Substitutions in a minibinder for tRNA-specific adenosine deaminase 2

The target is tRNA-specific adenosine deaminase 2 from Aceria tosichella.

Target sequence: MKDSLFQECVEQAELALSEKEVAIGCVFYNTQTNEIIARGRNSVNASKNATRHAEMNCIDDTLRWCHDNQLEPDDLWPQLDVYVTCEPCIMCARILRNLKFNCVYYGCSNERFGGCRSVLNVANDDKIIKEKKLEFVYGIRERETINLLKTFYSAENLNAPDGLRKVKKPRLDLGTKTTITTTTEANNT

Starting binder sequence: NELEYDIEIANKLIEYAEKYTDDSPVTEYAIKVFKDMIEYLAENRDEEDIEAVLEEMKEHFFDGS

Predicted structure:
Amino acid sequence: MKDSLFQECVEQAELALSEKEVAIGCVFYNTQTNEIIARGRNSVNASKNATRHAEMNCIDDTLRWCHDNQLEPDDLWPQLDVYVTCEPCIMCARILRNLKFNCVYYGCSNERFGGCRSVLNVANDDKIIKEKKLEFVYGIRERETINLLKTFYSAENLNAPDGLRKVKKPRLDLGTKTTITTTTEANNT
Amino acid sequence: NELEYDIEIANKLIEYAEKYTDDSPVTEYAIKVFKDMIEYLAENRDEEDIEAVLEEMKEHFFDGS
Repeated sequence: MKDSLFQECVEQAELALSEKEVAIGCVFYNTQTNEIIARGRNSVNASKNATRHAEMNCIDDTLRWCHDNQLEPDDLWPQLDVYVTCEPCIMCARILRNLKFNCVYYGCSNERFGGCRSVLNVANDDKIIKEKKLEFVYGIRERETINLLKTFYSAENLNAPDGLRKVKKPRLDLGTKTTITTTTEANNT
Repeated sequence: NELEYDIEIANKLIEYAEKYTDDSPVTEYAIKVFKDMIEYLAENRDEEDIEAVLEEMKEHFFDGS
């Protein structure tokens, strides 16, 4: 895990916040070439497209990059690490697992829709999902990423029309955790 | 019964998400994966999380002001 790459995610989350989007940022990093392939952030509100999460925008940009460079995306995804400020949602976690991404490094939990640990564990399912389990590490700069989300939801509540200040999420666990959940502790187990 | 009701609600959520598609192949893939997850939820009925997940999907796709 590289802190400078996570800092790039935080910067994308801050841009999302300035654009009145949920403050989630994402970076795709190629572990073999040591290059950032994509930077992205949540754009659900601007696009009016509920699937435009930070990870999906990075995937879209990566596909365009592959097309422009005549590269096969299926050869690329397994080389990529995902850095993201918030736990991938169920949709994104399933997609990242389907595409066989190498590892996901994330900050705070997504208690409302998280797909790695928090709501429906599609990263680790072995009953129905046959793809290799998605590896992830969580809790990176967790307090900071929680504060980014709190800033967005506080601003949303102040600006909510007709007093619709009902969108409140339970506060995320404030503990710092660096645990590889889908990887056995092979280096430690 | 509850399964048919849960599936009907999930299908309405998928129809709503498809209304906000663009011409990106990524959006089409995301919708397909979302549909597969709905089928996963329907087959895994003993999870108490199913109702909570469907409620979050509804809130996420319909209440994202």

All structures here are computed, and the effect of each substitution is inferred from those predictions rather than measured.

1. Problem: Is Tyr29Trp + Glu56Trp + Met57Ile in the binder predicted to sacrifice binding strength? Solution: No, predicted strength is about the same. Position 29 lies in helix 2, and 56 and 57 in helix 3. Neither binder docks convincingly, so there are no contacts to compare. The starting design remains the incumbent, the best so far.

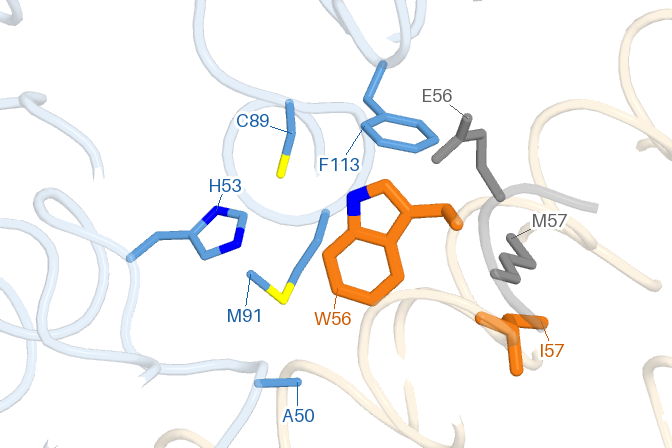
Glu56Trp + Met57Ile near target His53, Met91 and Phe113, with the old binder laid onto the new pose, old side chains gray, new ones orange and target residues blue. Each close-up shows one of several predicted models, with close polar atoms joined by dashes; only those that persist from model to model count as bonds in the text.

2. Problem: May I ask whether Ser24Val is bad news for modelled binding? Solution: Yes, it is bad news. A small polar loop residue becomes branched and hydrophobic, but with neither version reliably placed on the target, contacts cannot explain the decline. Ser24 stays.

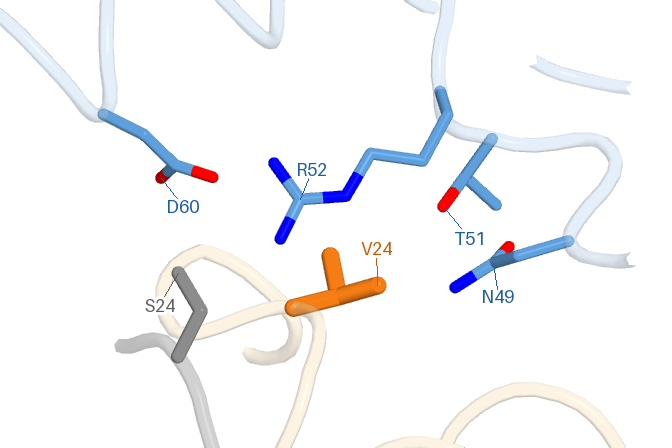
Ser24Val with target Asn49, Thr51, Arg52 and Asp60.

3. Problem: Is the Glu56Gln + Gly64Val variant predicted to bind less well than the incumbent? Solution: No, better binding is predicted. A credible pose appears, in which Gln56 lies against target Cys89, Ile90 and Phe113 and hydrogen-bonds to the backbone of Ile90 and Met91. A neutral amide plausibly suits this largely nonpolar spot better than a charge. Val64, in the tail, makes no lasting contact, though its share of the gain is unknown. Both are carried forward.

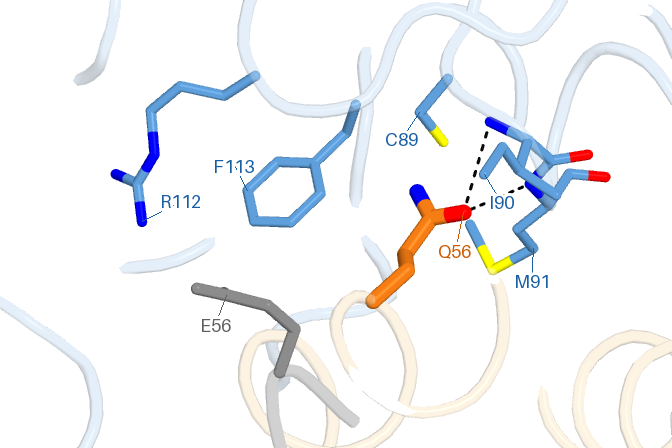
Glu56Gln with target Cys89, Ile90, Met91 and Phe113.

4. Problem: Does predicted binding survive Val33Trp + Lys58Glu + His60Tyr intact? Solution: No, it weakens sharply, and the pose becomes unreliable. In the incumbent, Val33 rests on target Arg94 and Ile95, while Lys58 only grazes Lys169 and Leu174. Binder His60 fits against target Ala50, Thr51, His53 and Met91, hydrogen-bonding to His53. Larger rings may crowd either snug site, but no single substitution can be blamed.

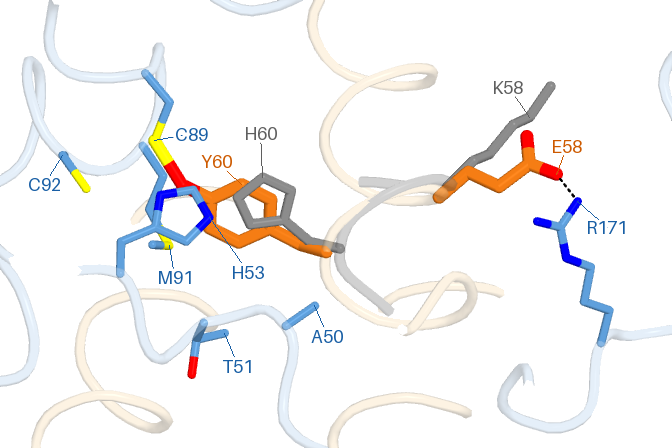
His60Tyr + Lys58Glu with target Thr51, His53, Met91 and Arg171.

5. Problem: Is the Phe61Tyr variant predicted to bind better than the incumbent, worse, or the same? Solution: Much worse. Phe61, in helix 3, leans on target Thr51, and with tyrosine the binder no longer finds a dependable position. The only addition is a hydroxyl, which perhaps lacks room or a hydrogen-bonding partner. Phe61 stays.

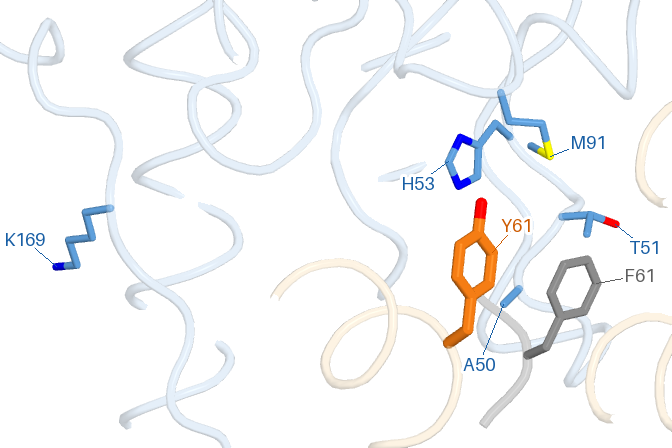
Phe61Tyr with target Ala50, Thr51, His53 and Met91.

6. Problem: Does Val33Tyr + Tyr40Phe + Asp46Glu sacrifice computed binding strength? Solution: Yes, a great deal, and the docking turns uncertain. Tyr33 puts another large ring where valine meets target Arg94 and Ile95. Phe40 lacks the hydroxyl that presumably makes Tyr40's hydrogen bond to the target's Lys127 backbone. Glu46 lengthens a loop side chain that forms a salt bridge with the same lysine. Any of these could contribute.

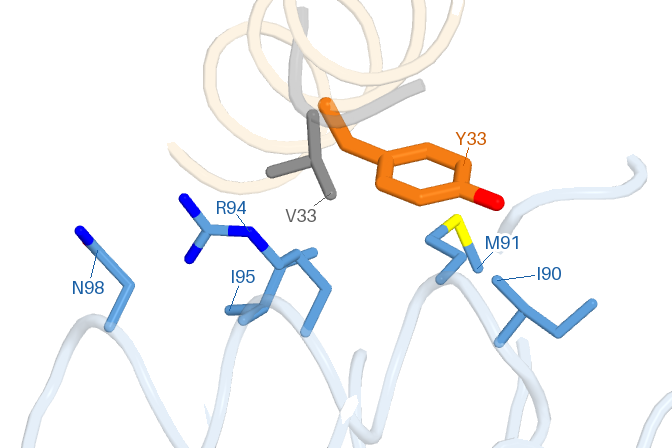
Val33Tyr with target Met91, Arg94, Ile95 and Asn98.

7. Problem: Is Thr21Glu bad news for predicted binding? Solution: No, it is good news. Neither residue at this loop position holds a steady contact, so the benefit looks indirect. The binder shifts, bringing its Pro25 onto target Leu63. Its Tyr29 gives up a hydrogen bond to target Asn98 and settles against Ile59 and Leu99. This added hydrophobic contact may explain the gain, and Glu21 joins the incumbent.

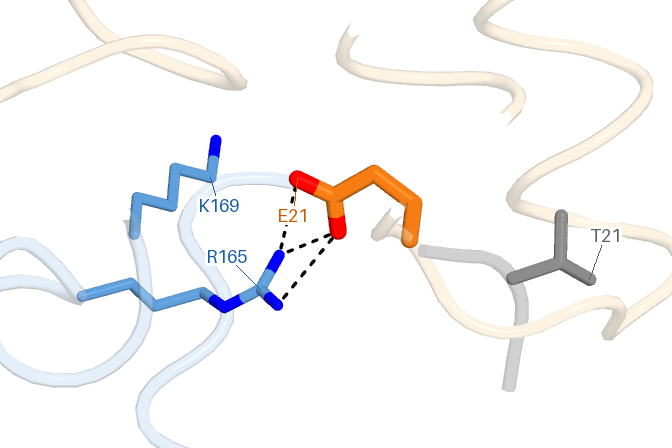
Thr21Glu with target Arg165 and Lys169.

8. Problem: Would the Tyr29Ile variant be expected to bind less well than the incumbent? Solution: Yes, far weaker binding is expected. Tyr29 spans target Ile59, Ile95 and Leu99, whereas isoleucine reaches only Ile95. As the pose moves, binder Pro25 leaves target Leu63 and binder Tyr40 leaves target Lys127. This patch seems to need reach as well as hydrophobicity, so Tyr29 stays.

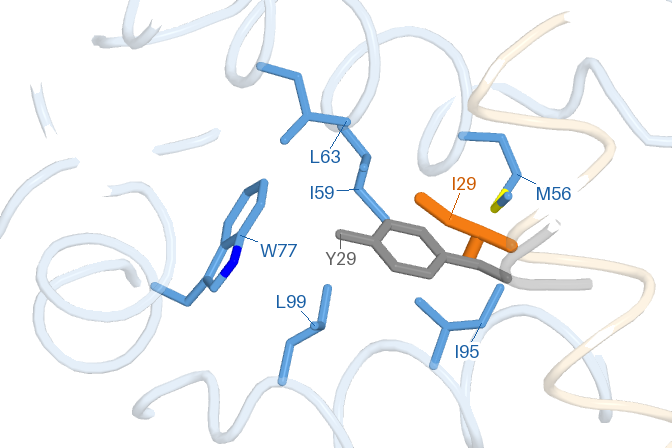
Tyr29Ile with target Ile59, Leu63, Ile95 and Leu99.

9. Problem: Does modelled binding come through Ala17Ser + Asp36Glu intact? Solution: No, it weakens. Position 17, in helix 1, has no regular target partner either way, and Glu36 loses Asp36's faint touch on target Arg94. The binder moves toward target Asn49 and Thr51, while its Pro25, Tyr29 and Tyr40 lose target Leu63, Ile59 and Lys127, respectively. That appears a poor trade, though which substitution causes it is unclear.

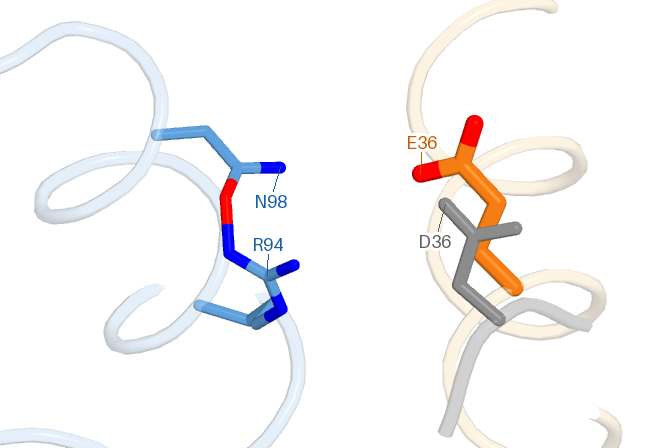
Asp36Glu with target Arg94 and Asn98.

10. Problem: Can you tell me how Leu13Tyr + Phe34Ile + Asn44Ala compares with the incumbent for predicted binding? Solution: It is much worse, with no trustworthy pose. Of the replaced residues, only Phe34 in helix 2 consistently touches the target, at Met91. Losing that ring against the methionine is a plausible cause, but the other substitutions could disturb the binder's own fold.

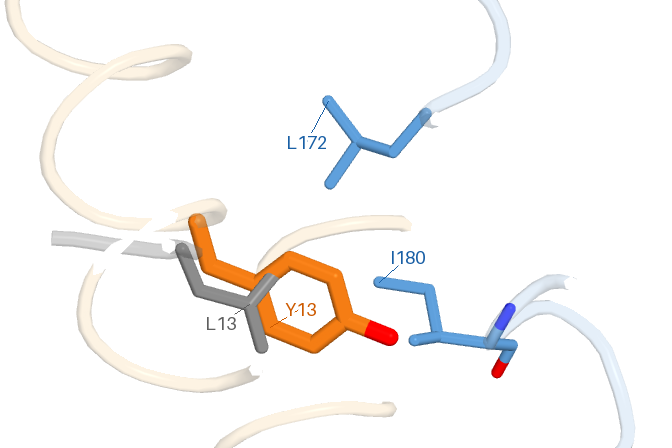
Leu13Tyr with target Leu172 and Ile180, the variant laid onto the earlier design's pose.

11. Problem: Is Tyr20Lys + Tyr40Glu + Glu59Val predicted to cost binding strength? Solution: No, predicted strength is roughly preserved. Glu40 exchanges tyrosine's contacts with target Lys127 for a salt bridge to Arg94, keeping Ile128. Val59 still touches target Phe113 but cannot keep Glu59's salt bridge to Arg112. Position 20 has no steady contact either way. The shifted pose adds hydrogen bonds to target Asn49 and Arg52 but loses contact at Ile59 and Leu63. Gains and losses may cancel, and the incumbent stands.

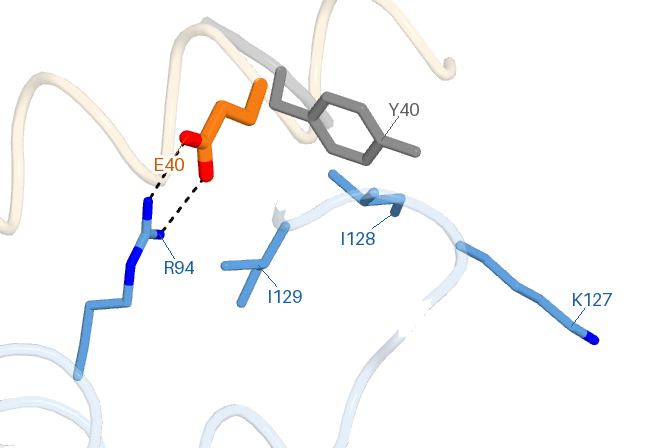
Tyr40Glu with target Arg94, Lys127 and Ile128.

12. Problem: May I ask whether Tyr40Glu + Leu41Tyr + Glu48Lys is bad news for computed binding? Solution: No, it is good news. Glu40 again pairs with target Arg94, despite lying near the like-charged Glu131. Tyr41 keeps leucine's contact with target Ile128 and extends to Leu120, while position 48 remains without a partner. Binder Met37 gains target Val122, although binder Asp46 and Asp49 lose their salt bridges to Lys127. Broader hydrophobic coverage may outweigh those losses. All three substitutions are carried forward.

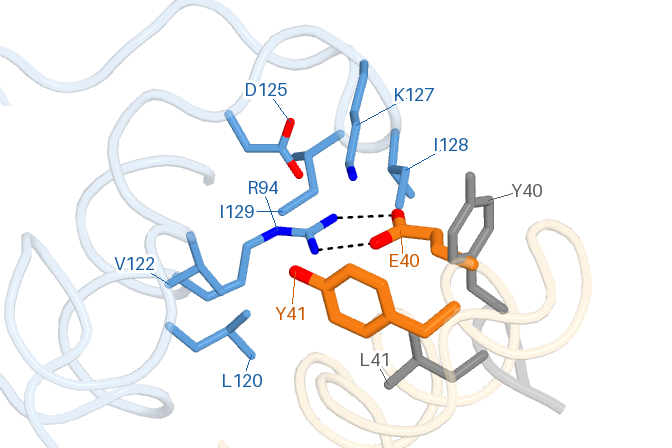
Tyr40Glu + Leu41Tyr with target Arg94, Leu120, Val122 and Ile128.

13. Problem: Is weaker binding predicted for Leu13Ile + Tyr41Lys + Asp49Arg? Solution: Yes, much weaker binding is predicted, and no convincing complex forms. In the incumbent, Tyr41 covers target Leu120 and Ile128, Asp49 also meets Leu120, and Leu13 has no stable contact. Positive charges may suit this hydrophobic patch beside target Lys127 poorly, although Ile13 cannot be ruled out.

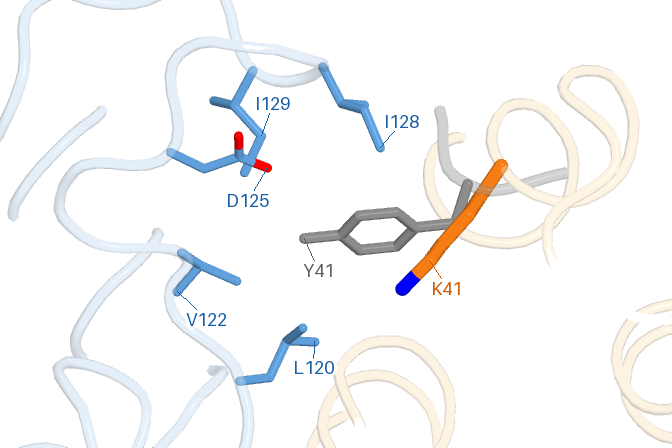
Tyr41Lys with target Leu120, Val122 and Ile128, the variant laid onto the earlier design's pose.

14. Problem: Does predicted binding survive Met37Leu? Solution: Yes, essentially intact. In a shifted pose, leucine keeps methionine's contacts with target Arg94 and Val122 but loses Ile90. Either hydrophobic side chain apparently serves at this point on helix 2. With no clear gain, Met37 stays.

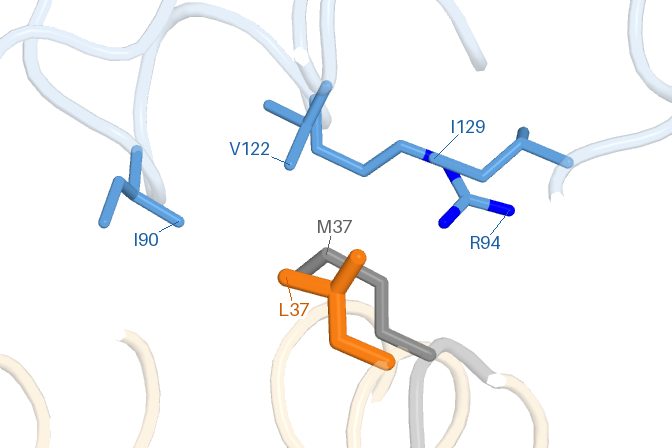
Met37Leu with target Ile90, Arg94 and Val122.

15. Problem: Is modelled binding better, worse or the same with Thr27Val + Val33Ala + His60Leu? Solution: Better. Leu60 retains histidine's contacts with target Ala50, Thr51 and Met91 without the hydrogen bond to His53. Ala33 keeps target Arg94 but releases Ile95, and Val27 drops threonine's light touch on Asn49 and Thr51. Binder Asp36 gains a salt bridge to target Arg94 and a hydrogen bond to Asn98, and binder Glu40 escapes target Glu131. The smaller alanine may let helix 2 settle, but credit belongs to the whole set, which becomes the incumbent.

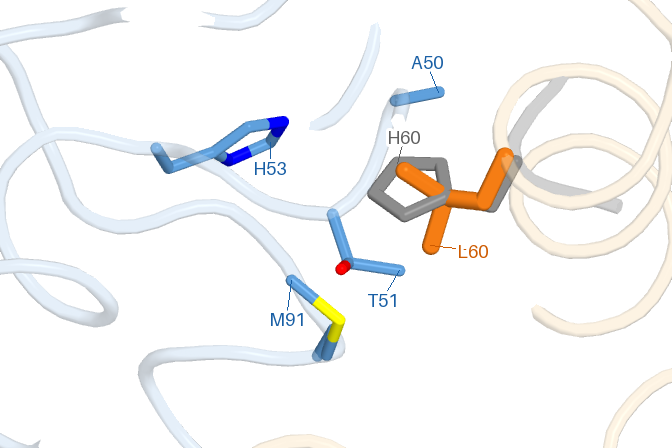
His60Leu with target Ala50, Thr51, His53 and Met91.

16. Problem: Does Ala17Ser + Leu60Glu sacrifice predicted binding strength? Solution: Yes, heavily. Glu60 hydrogen-bonds to target His53 and the Thr51 backbone and still touches Met91, which binder Gln56 now also lies against. However, leucine's close fit with Ala50 and Thr51 is gone. Burying a charge may cost more than these bonds repay, given that neutral histidine and leucine are both accommodated. Ser17 makes no steady contact but could also contribute. Neither is kept.

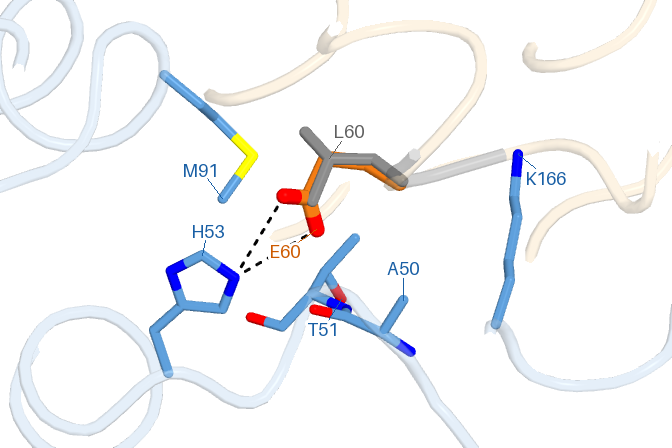
Leu60Glu with target Ala50, Thr51, His53 and Met91.

The best design overall is variant 15, which docks confidently and is predicted to bind far better than the start. It carries Thr21Glu + Thr27Val + Val33Ala + Tyr40Glu + Leu41Tyr + Glu48Lys + Glu56Gln + His60Leu + Gly64Val.

Final binder sequence: NELEYDIEIANKLIEYAEKYEDDSPVVEYAIKAFKDMIEEYAENRDEKDIEAVLEQMKELFFDVS

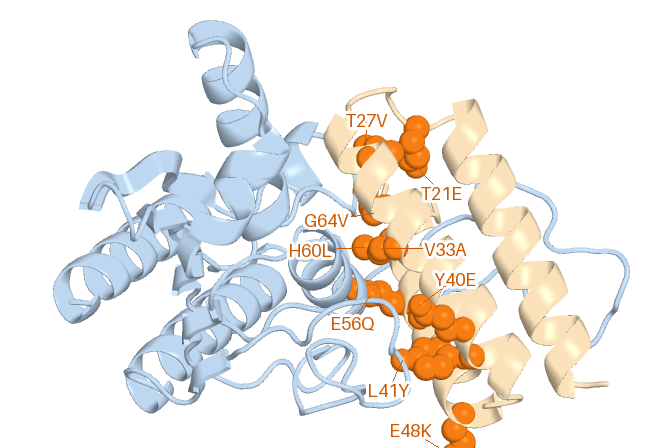
The final complex, with the target pale blue, the binder pale orange and side chains that differ from the start as orange spheres.

The predictions favor a hydrophobic center built on binder helices 2 and 3. Tyr29 supplies a large ring for target Ile59, Leu63, Ile95 and Leu99. Phe34 and Leu60 cover target Met91, methionine or leucine at 37 meets Val122, and Tyr41 reaches Leu120. Position 33 is best kept small, while neutral Gln56 bonds to the target backbone at Ile90 and Met91. Helix 1 adds contacts along target Arg171, Leu172 and Leu174.

Around this center, the models favor acids facing the target's basic residues. In the final complex, binder Glu21 pairs with target Arg171, Asp22 with Arg52, Asp36 and Glu40 with Arg94, Asp46 and Asp49 with Lys127, and Glu59 with Arg112 and Lys168.

The clearest substitutions to avoid are Tyr29Ile and Phe61Tyr, each strongly unfavorable on its own in the predictions. Combined substitutions argue more tentatively against large rings at 33, tyrosine or glutamate at 60, isoleucine at 34, serine at 17, and positive charges at 41 and 49.